# Fitting a helical minibinder to a mixed aromatic and acidic surface

How does a small protein cover a surface where greasy side chains sit beside negative charges? Nonpolar groups tend to favor burial, while charged groups give up water reluctantly unless a polar partner replaces it. This site on 8-amino-7-oxononanoate synthase from Burkholderia poses that problem to an 82-residue minibinder.

The target sequence, which may be a single domain: MPIPSFPIVTMSTTFLSHQDAIQHWLVQRFAQLAEVPAQSIEVERPFADYQLDSAVAVTVSRELSEQLGRDLPITLFWEYPTIAALSAALVQPA

The starting binder: SMEEEVIREIEAVIREAEDRFSRLEVIEEDRRSFERLIRAIKERLRRAIERGASAERLAKLLADAELAIGHAFLRAAERAAQ

In silico complex, binder last:
């Protein structure tokens, strides 16, 4: 299954759409890895409530690092414990 | 109880991690990241105790925390060597 890509856009008037793109990617990827429908993924639900497998966290962190060109550690899932919080943190410059 | 024993183990892992990390020379970004991680682990433990989590759920918290701490140490050590 191909990994979705992010369009890299200017941050001016498209700031919210960049965050939305990261959030959408996370929803789709978690749904794929957890083998559940994407619509069952709640962006404000804490990862701890999903009983997230650490292997999923490692996989997602690696793929995001590749997509964003940034070195992103798996500890981000602890520091930003929901998809919404994580996507908001990732839209900010390193 | 078994829950109390696992809680004490989680607390010991946190203390050991804080002590080991205090002795590392790391870049400031990674020190702040580690501090956020430890704060998050402590918060999850606090909520788990408040909710009366089972020994099984606490053991999972312990395993997940140990993995996250290990990755934090590895990353900090690698970046400090640059």
């Amino acid at each position: 299954m191909p990994i979705p890509s992010f369009p890299i856009v200017t941050m001016s008037t498209t700031f919210l759409s960049h965050q939305d793109a990261i959030q959408h990617w996370l929803v789709q990827r978690f749904a794929q890895l957890a083998e559940v429908p994407a619509q069952s993924i709640e962006v404000e639900r804490p990862f701890a409530d999903y009983q997230l497998d650490s292997a999923v966290a490692v996989t997602v962190s690696r793929e995001l690092s590749e997509q964003l060109g940034r070195d992103l550690p798996i500890t981000l899932f602890w520091e930003y414990p929901t998809i919404a919080a994580l996507s908001a943190a990732l839209v900010q410059p390193a | 109880s078994m829950e109390e024993e696992v809680i004490r183990e989680i607390e010991a892992v946190i203390r050991e991690a804080e002590d080991r990390f205090s002795r590392l020379e790391v870049i400031e970004e990674d020190r702040r990241s580690f501090e956020r991680l430890i704060r998050a682990i402590k918060e999850r433990l606090r909520r788990a105790i408040e909710r009366g989590a089972s020994a099984e759920r606490l053991a999972k918290l312990l395993a997940d925390a140990e993995l996250a701490i290990g990755h934090a140490f590895l990353r900090a050590a690698e970046r400090a060597a640059q």

All structures here are generated by a model and all effects on binding are predicted from them, so nothing is measured.

The binder initially meets the target with its second and third helices. Each variant is made from the best design so far, called the current lead, and its mutations are carried forward only if it takes over that role.

## The polar rim and the packing around target Trp78

True or false: does S33E+A72F leave binding much as it is in the starting design? False; binding is predicted to deteriorate. Binder Ser33, on helix 2, hydrogen-bonds to target Glu79, while Ala72, on helix 3, only grazes target Thr75. The variant cannot be placed reliably on the target. Repulsion between glutamates or crowding by phenylalanine could be responsible, and the starting design remains the current lead.

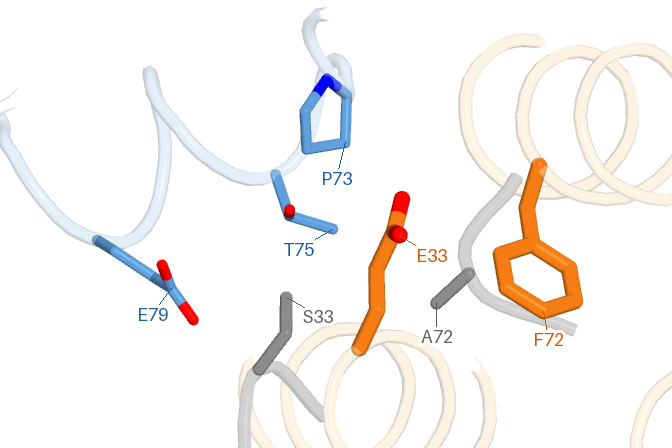
S33E+A72F near target Pro73, Thr75 and Glu79, with old side chains in gray, new ones in orange and target residues in blue. These views use one predicted model apiece and draw its polar contacts as dashes; the discussion ignores those that don't recur across predictions.

Is the A68V variant worth pursuing? Yes, it is predicted to bind better. Alanine and valine at this helix 3 position both rest against target Trp78. The partner is unchanged, so the gain plausibly comes from valine's extra methyl groups filling space beside the indole ring. The A68V variant becomes the current lead.

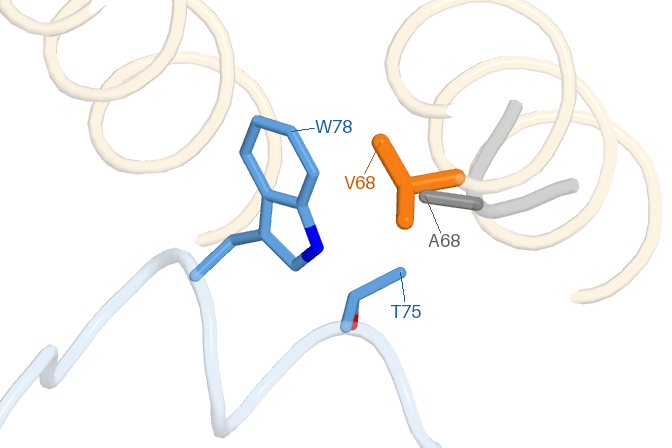
A68V beside target Thr75 and Trp78.

Does L37F+R44A give the target a stronger partner than the current lead? No, a far weaker one is predicted. On binder helix 2, Leu37 touches target Trp78, and Arg44 lies against target Ala48 and Trp78. No dependable arrangement emerges for the variant. Phenylalanine may crowd the ring while alanine leaves a gap, but their effects cannot be separated.

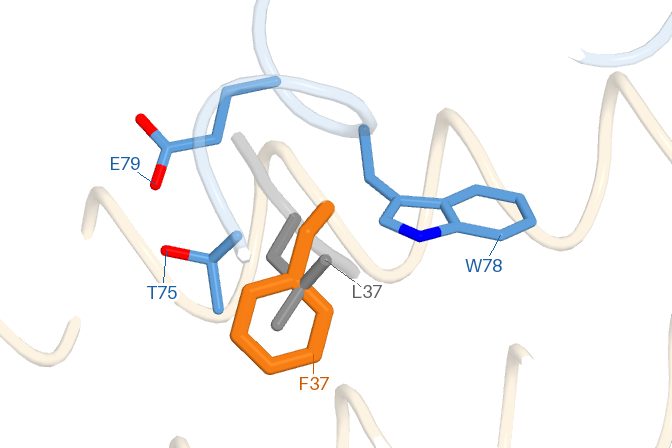
L37F near target Thr75, Trp78 and Glu79.

How would you rate R44V+V68G as a modification? Very harmful to predicted binding. Binder Arg44 and Val68 contact target Trp78 from different helices, and the variant's placement is uncertain. Shortening one side chain and deleting the other probably uncovers the ring, and glycine may also loosen helix 3.

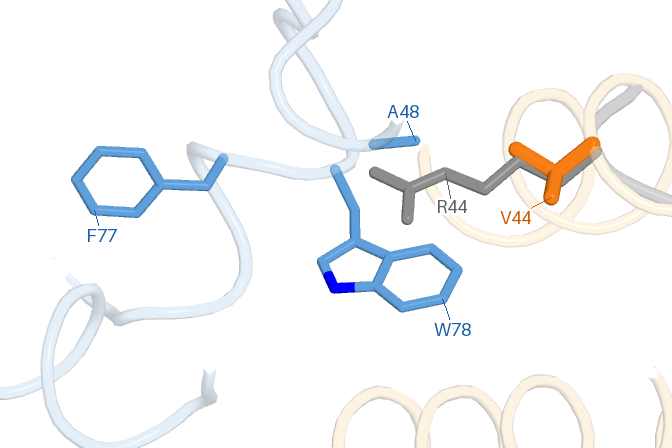
R44V overlaid on the earlier design's pose, with target Ala48, Phe77 and Trp78.

Which word suits V68E: beneficial, detrimental or neutral? Detrimental, by a large computed margin. Binder Val68 offers target Trp78 a nonpolar surface, and with glutamate there the model finds no convincing complex. The likely cost is burying a negative charge against the ring with nothing to balance it.

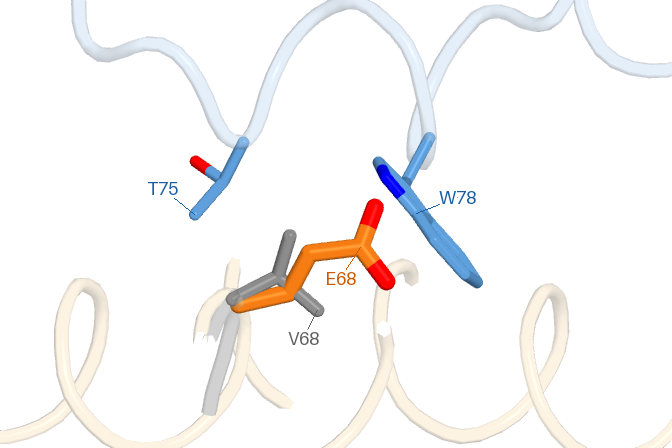
V68E overlaid on the earlier design's pose, with target Thr75 and Trp78.

How does E29L+L37N fare against the current lead? Far worse, according to the prediction. Binder Glu29 only brushes target Ala94, whereas Leu37 sits against target Trp78. Putting polar asparagine beside the ring is the more obvious suspect, though the variant has no trustworthy pose and neither mutation is tested alone.

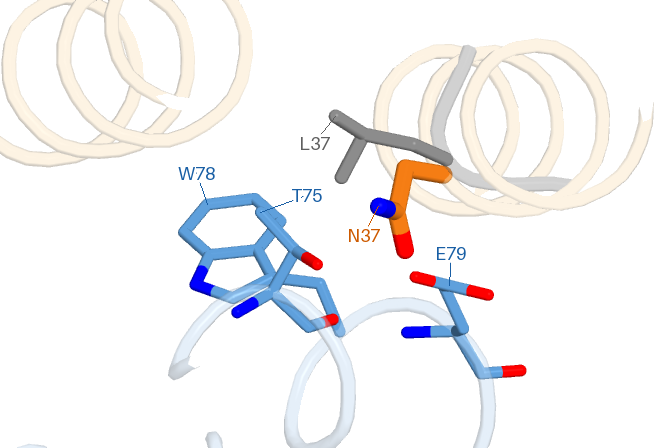
L37N overlaid on the earlier design's pose, with target Thr75, Trp78 and Glu79.

## The middle of helices 2 and 3

True or false: does A40G+A65V change binding very little? False; predicted binding improves greatly. Binder Ala40 contacts target Trp78 while Ala65 hardly reaches it. In the variant these roles reverse, with Gly40 receding and Val65 pressing against the ring. Binder Arg44 also gains a hydrogen bond to the backbone of target Phe77. Trimming one helix and building up the other may seat the ring better, although neither mutation can claim the credit alone. Both join A68V in the current lead.

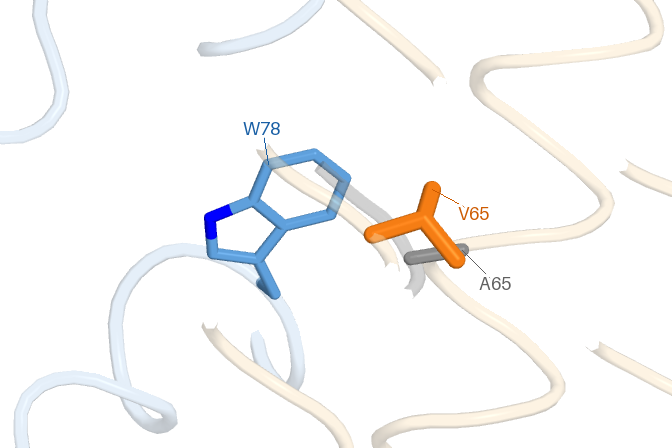
A65V beside target Trp78.

Is D64W worth pursuing for binding? No, it is expected to bind far worse. Binder Asp64 lies against target Trp78, and tryptophan keeps that contact while also reaching target Ser54, Ala55 and Val58. Binder Arg51 gains a hydrogen bond to the backbone of target Ala48 and packing against target Asp49, but binder Arg44 loses touch with Ala48. The bulky ring may disturb the fit; added contacts need not make a better interface.

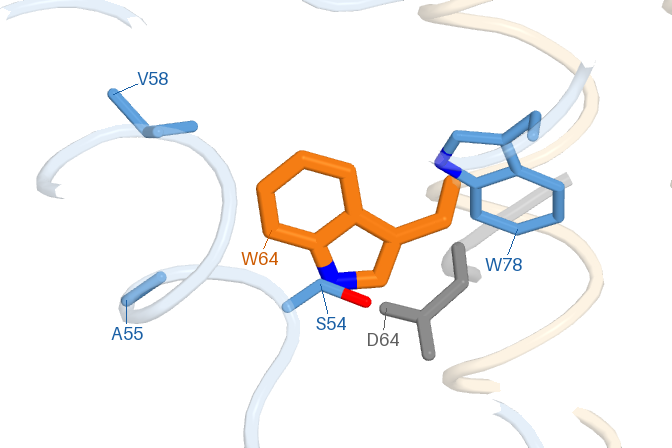
D64W among target Ser54, Ala55, Val58 and Trp78.

Could D64L give the target a stronger partner? No, the model predicts a weaker one. Leucine touches target Trp78 just as binder Asp64 does, so the contacts do not explain the loss. Taken with D64W, it suggests that this position prefers a small polar side chain to a larger greasy one.

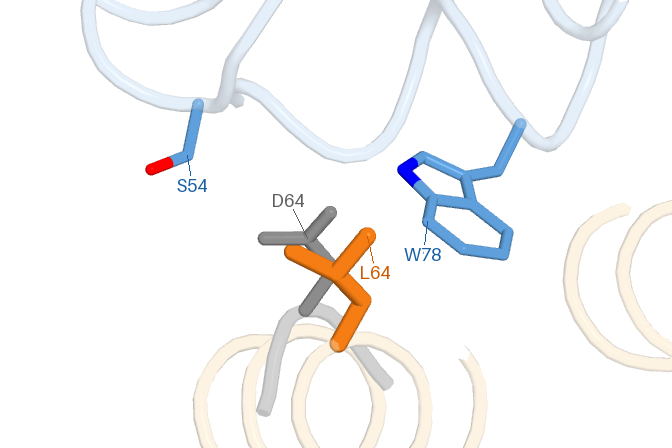
D64L near target Ser54 and Trp78.

## Helix 2 opposite target Glu79

What rating would you give R36H+R44K? Very harmful, the prediction says. Binder Arg36 rests against target Glu79 and Tyr80, forming a salt bridge with the first and a hydrogen bond with the second, while binder Arg44 bonds to the backbone of target Phe77. The variant has no reliable placement. Histidine is shorter and mostly uncharged, and lysine lacks arginine's flat guanidinium group, so either could break these links.

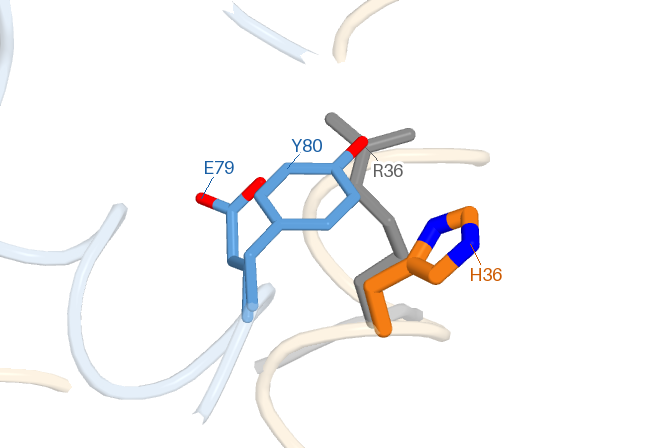
R36H beside target Glu79 and Tyr80.

Is S33E alone beneficial, detrimental or neutral? Strongly detrimental to modelled binding. The hydroxyl of binder Ser33 hydrogen-bonds to target Glu79, and the variant yields no credible complex. A charged glutamate cannot donate that bond and probably repels its acidic neighbor. In this lead, S33E does harm without A72F.

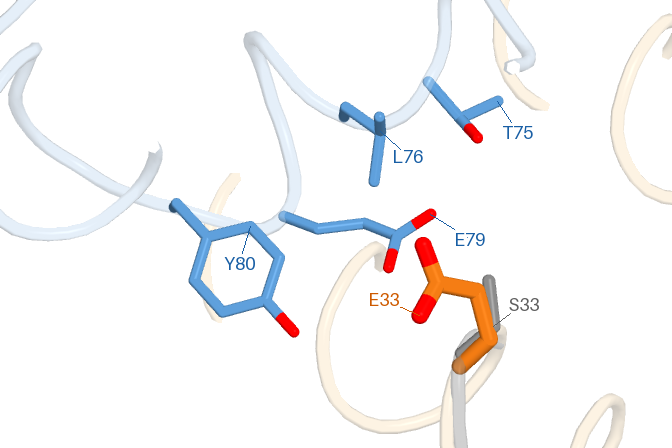
S33E overlaid on the earlier design's pose, with target Thr75, Leu76, Glu79 and Tyr80.

How does L37D+L67K compare with the current lead? It is predicted to fare far worse. Binder Leu37 now lies against target Thr75 and Trp78, while Leu67 only skims target Ser54. The new contacts cannot be established. An aspartate beside the ring and near target Glu79 looks costly, although the lysine may contribute.

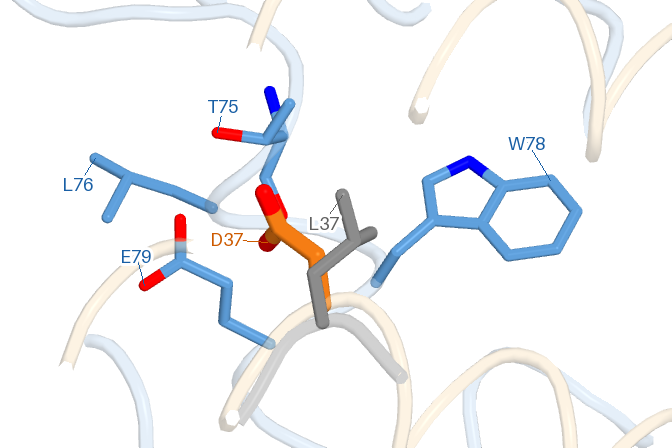
L37D overlaid on the earlier design's pose, with target Thr75, Leu76, Trp78 and Glu79.

## Binder Arg44 and the flanks of target Trp78

True or false: does R44V by itself make little difference? False; computed binding deteriorates sharply. Valine still touches target Trp78 but loses the arginine's contact with target Ala48 and its bond to the Phe77 backbone. The binder shifts, breaking the links from its Ser33 and Arg36 to target Glu79 and the hydrogen bond from its Arg75 to the backbone of target Asp71. Arg44 therefore appears to help align the whole interface.

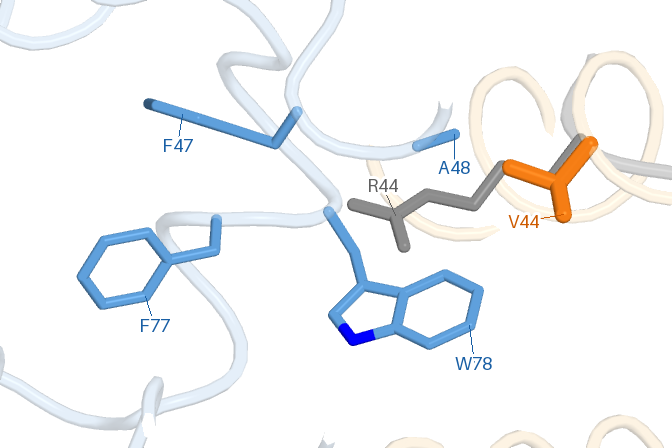
R44V near target Phe47, Ala48, Phe77 and Trp78.

Is the V65E+V68F variant worth taking further? No, its predicted binding is far worse. Both binder valines contact target Trp78, and Val68 also meets target Thr75. The model cannot settle on a position for the variant. A buried charge at 65, an oversized ring at 68, or both could spoil the packing.

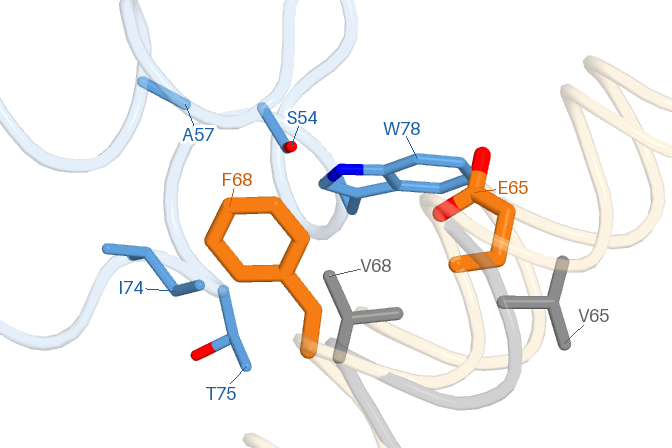
V65E+V68F overlaid on the earlier design's pose, with target Ser54, Ala57, Ile74, Thr75 and Trp78.

Does R44Q offer the target a stronger partner? No, a weaker one is expected. Glutamine keeps the contact with target Ala48 and hydrogen-bonds to target Trp78, but the bond to the Phe77 backbone disappears, as does binder Val65's packing against the ring. The penalty is smaller than for valine, perhaps because a longer polar side chain preserves part of arginine's role.

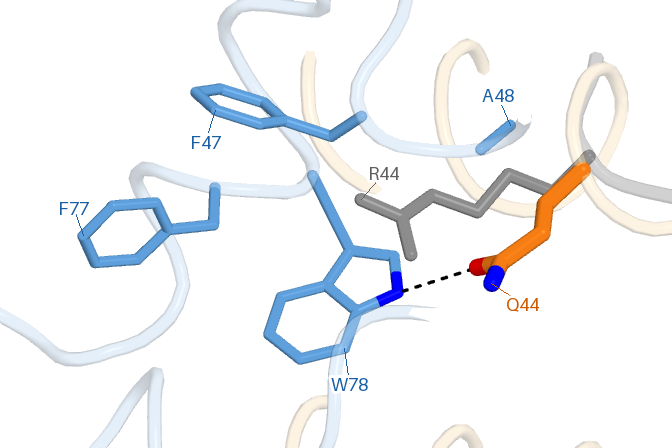
R44Q near target Phe47, Ala48, Phe77 and Trp78.

How would you rate R36E+R44Q? Very harmful to computed binding. The variant replaces the binder arginines that bond to target Glu79, Tyr80 and Phe77, and its bound arrangement is unresolved. Since R44Q alone costs less, R36E seems to add damage, plausibly by turning the salt bridge with Glu79 into a repulsion.

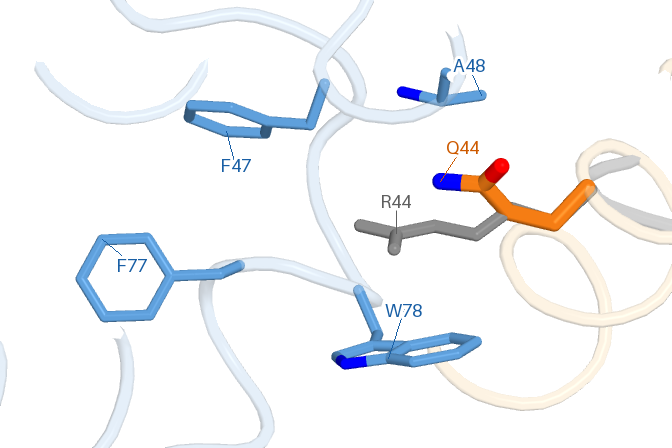
R44Q overlaid on the earlier design's pose, with target Phe47, Ala48, Phe77 and Trp78.

Would you call R44L+R57L beneficial, detrimental or neutral? Detrimental, with a large predicted loss. Binder Arg57 makes only glancing contact with target Gln51, whereas Arg44 engages target Ala48, Phe77 and Trp78. No clear binding mode emerges. Leucine's side chain cannot hydrogen-bond to the Phe77 backbone, a loss consistent with the other mutations at 44, but R57L is never tested separately.

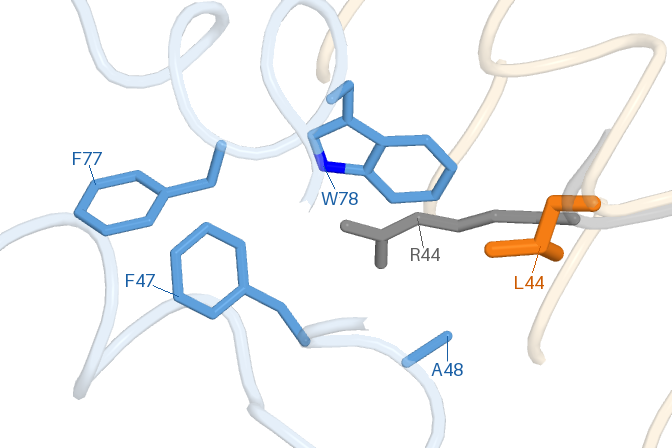
R44L near target Phe47, Ala48, Phe77 and Trp78.

Briefly, how does I41W+H71M fare against the target? Far worse than the current lead, by prediction. Binder Ile41 sits against target Trp78, and binder His71 against target Ile74. Tryptophan may be too large for the space and methionine may fit differently from histidine, but without a dependable structure the cause stays open.

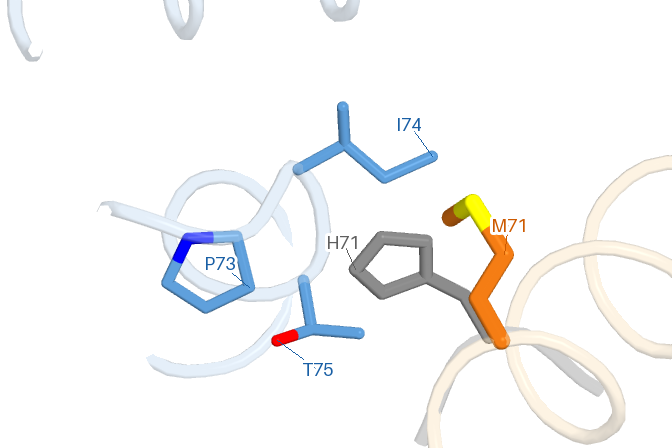
H71M overlaid on the earlier design's pose, with target Pro73, Ile74 and Thr75.

## The whole interface

The best design overall carries A40G+A65V+A68V and is predicted to bind far better than the starting binder, with a confidently modelled interface.

Its sequence: SMEEEVIREIEAVIREAEDRFSRLEVIEEDRRSFERLIRGIKERLRRAIERGASAERLAKLLADVELVIGHAFLRAAERAAQ

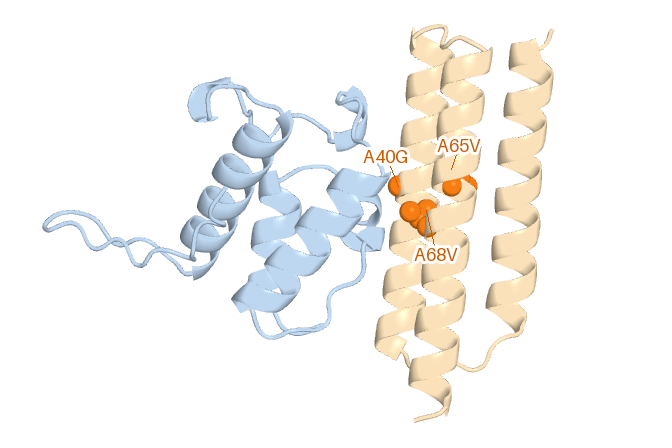
The final complex, with the target in pale blue, the binder in pale orange and the side chains that differ from the start as orange spheres.

What does this target want from a binder? The predictions favor a snug, largely aliphatic surround for target Trp78, supplied by binder Leu37, Ile41, Leu61, Val65 and Val68. Valine is preferred to alanine at 68, and valine at 65 is favored together with glycine at 40. At neighboring position 64, aspartate is preferred to leucine or tryptophan.

Around that center, they favor matched polar partners. Binder position 44 does best with arginine, which reaches the backbone of target Phe77. Target Glu79 is met by a small hydrogen-bond donor, Ser33, and a positive charge, Arg36. Farther out in the final model, binder Arg47 and Arg51 pair with target Asp49, binder Arg75 pairs with target Asp71, and binder His71 covers target Ile74, although no variant isolates these contacts.

The predictions argue against acidic side chains at binder position 68 or facing target Glu79, and against shortening Arg44. Variants that put aromatic bulk at 37, 41 or 68, or polar groups at 37 or 65, are also disfavored, though that evidence comes from paired mutations.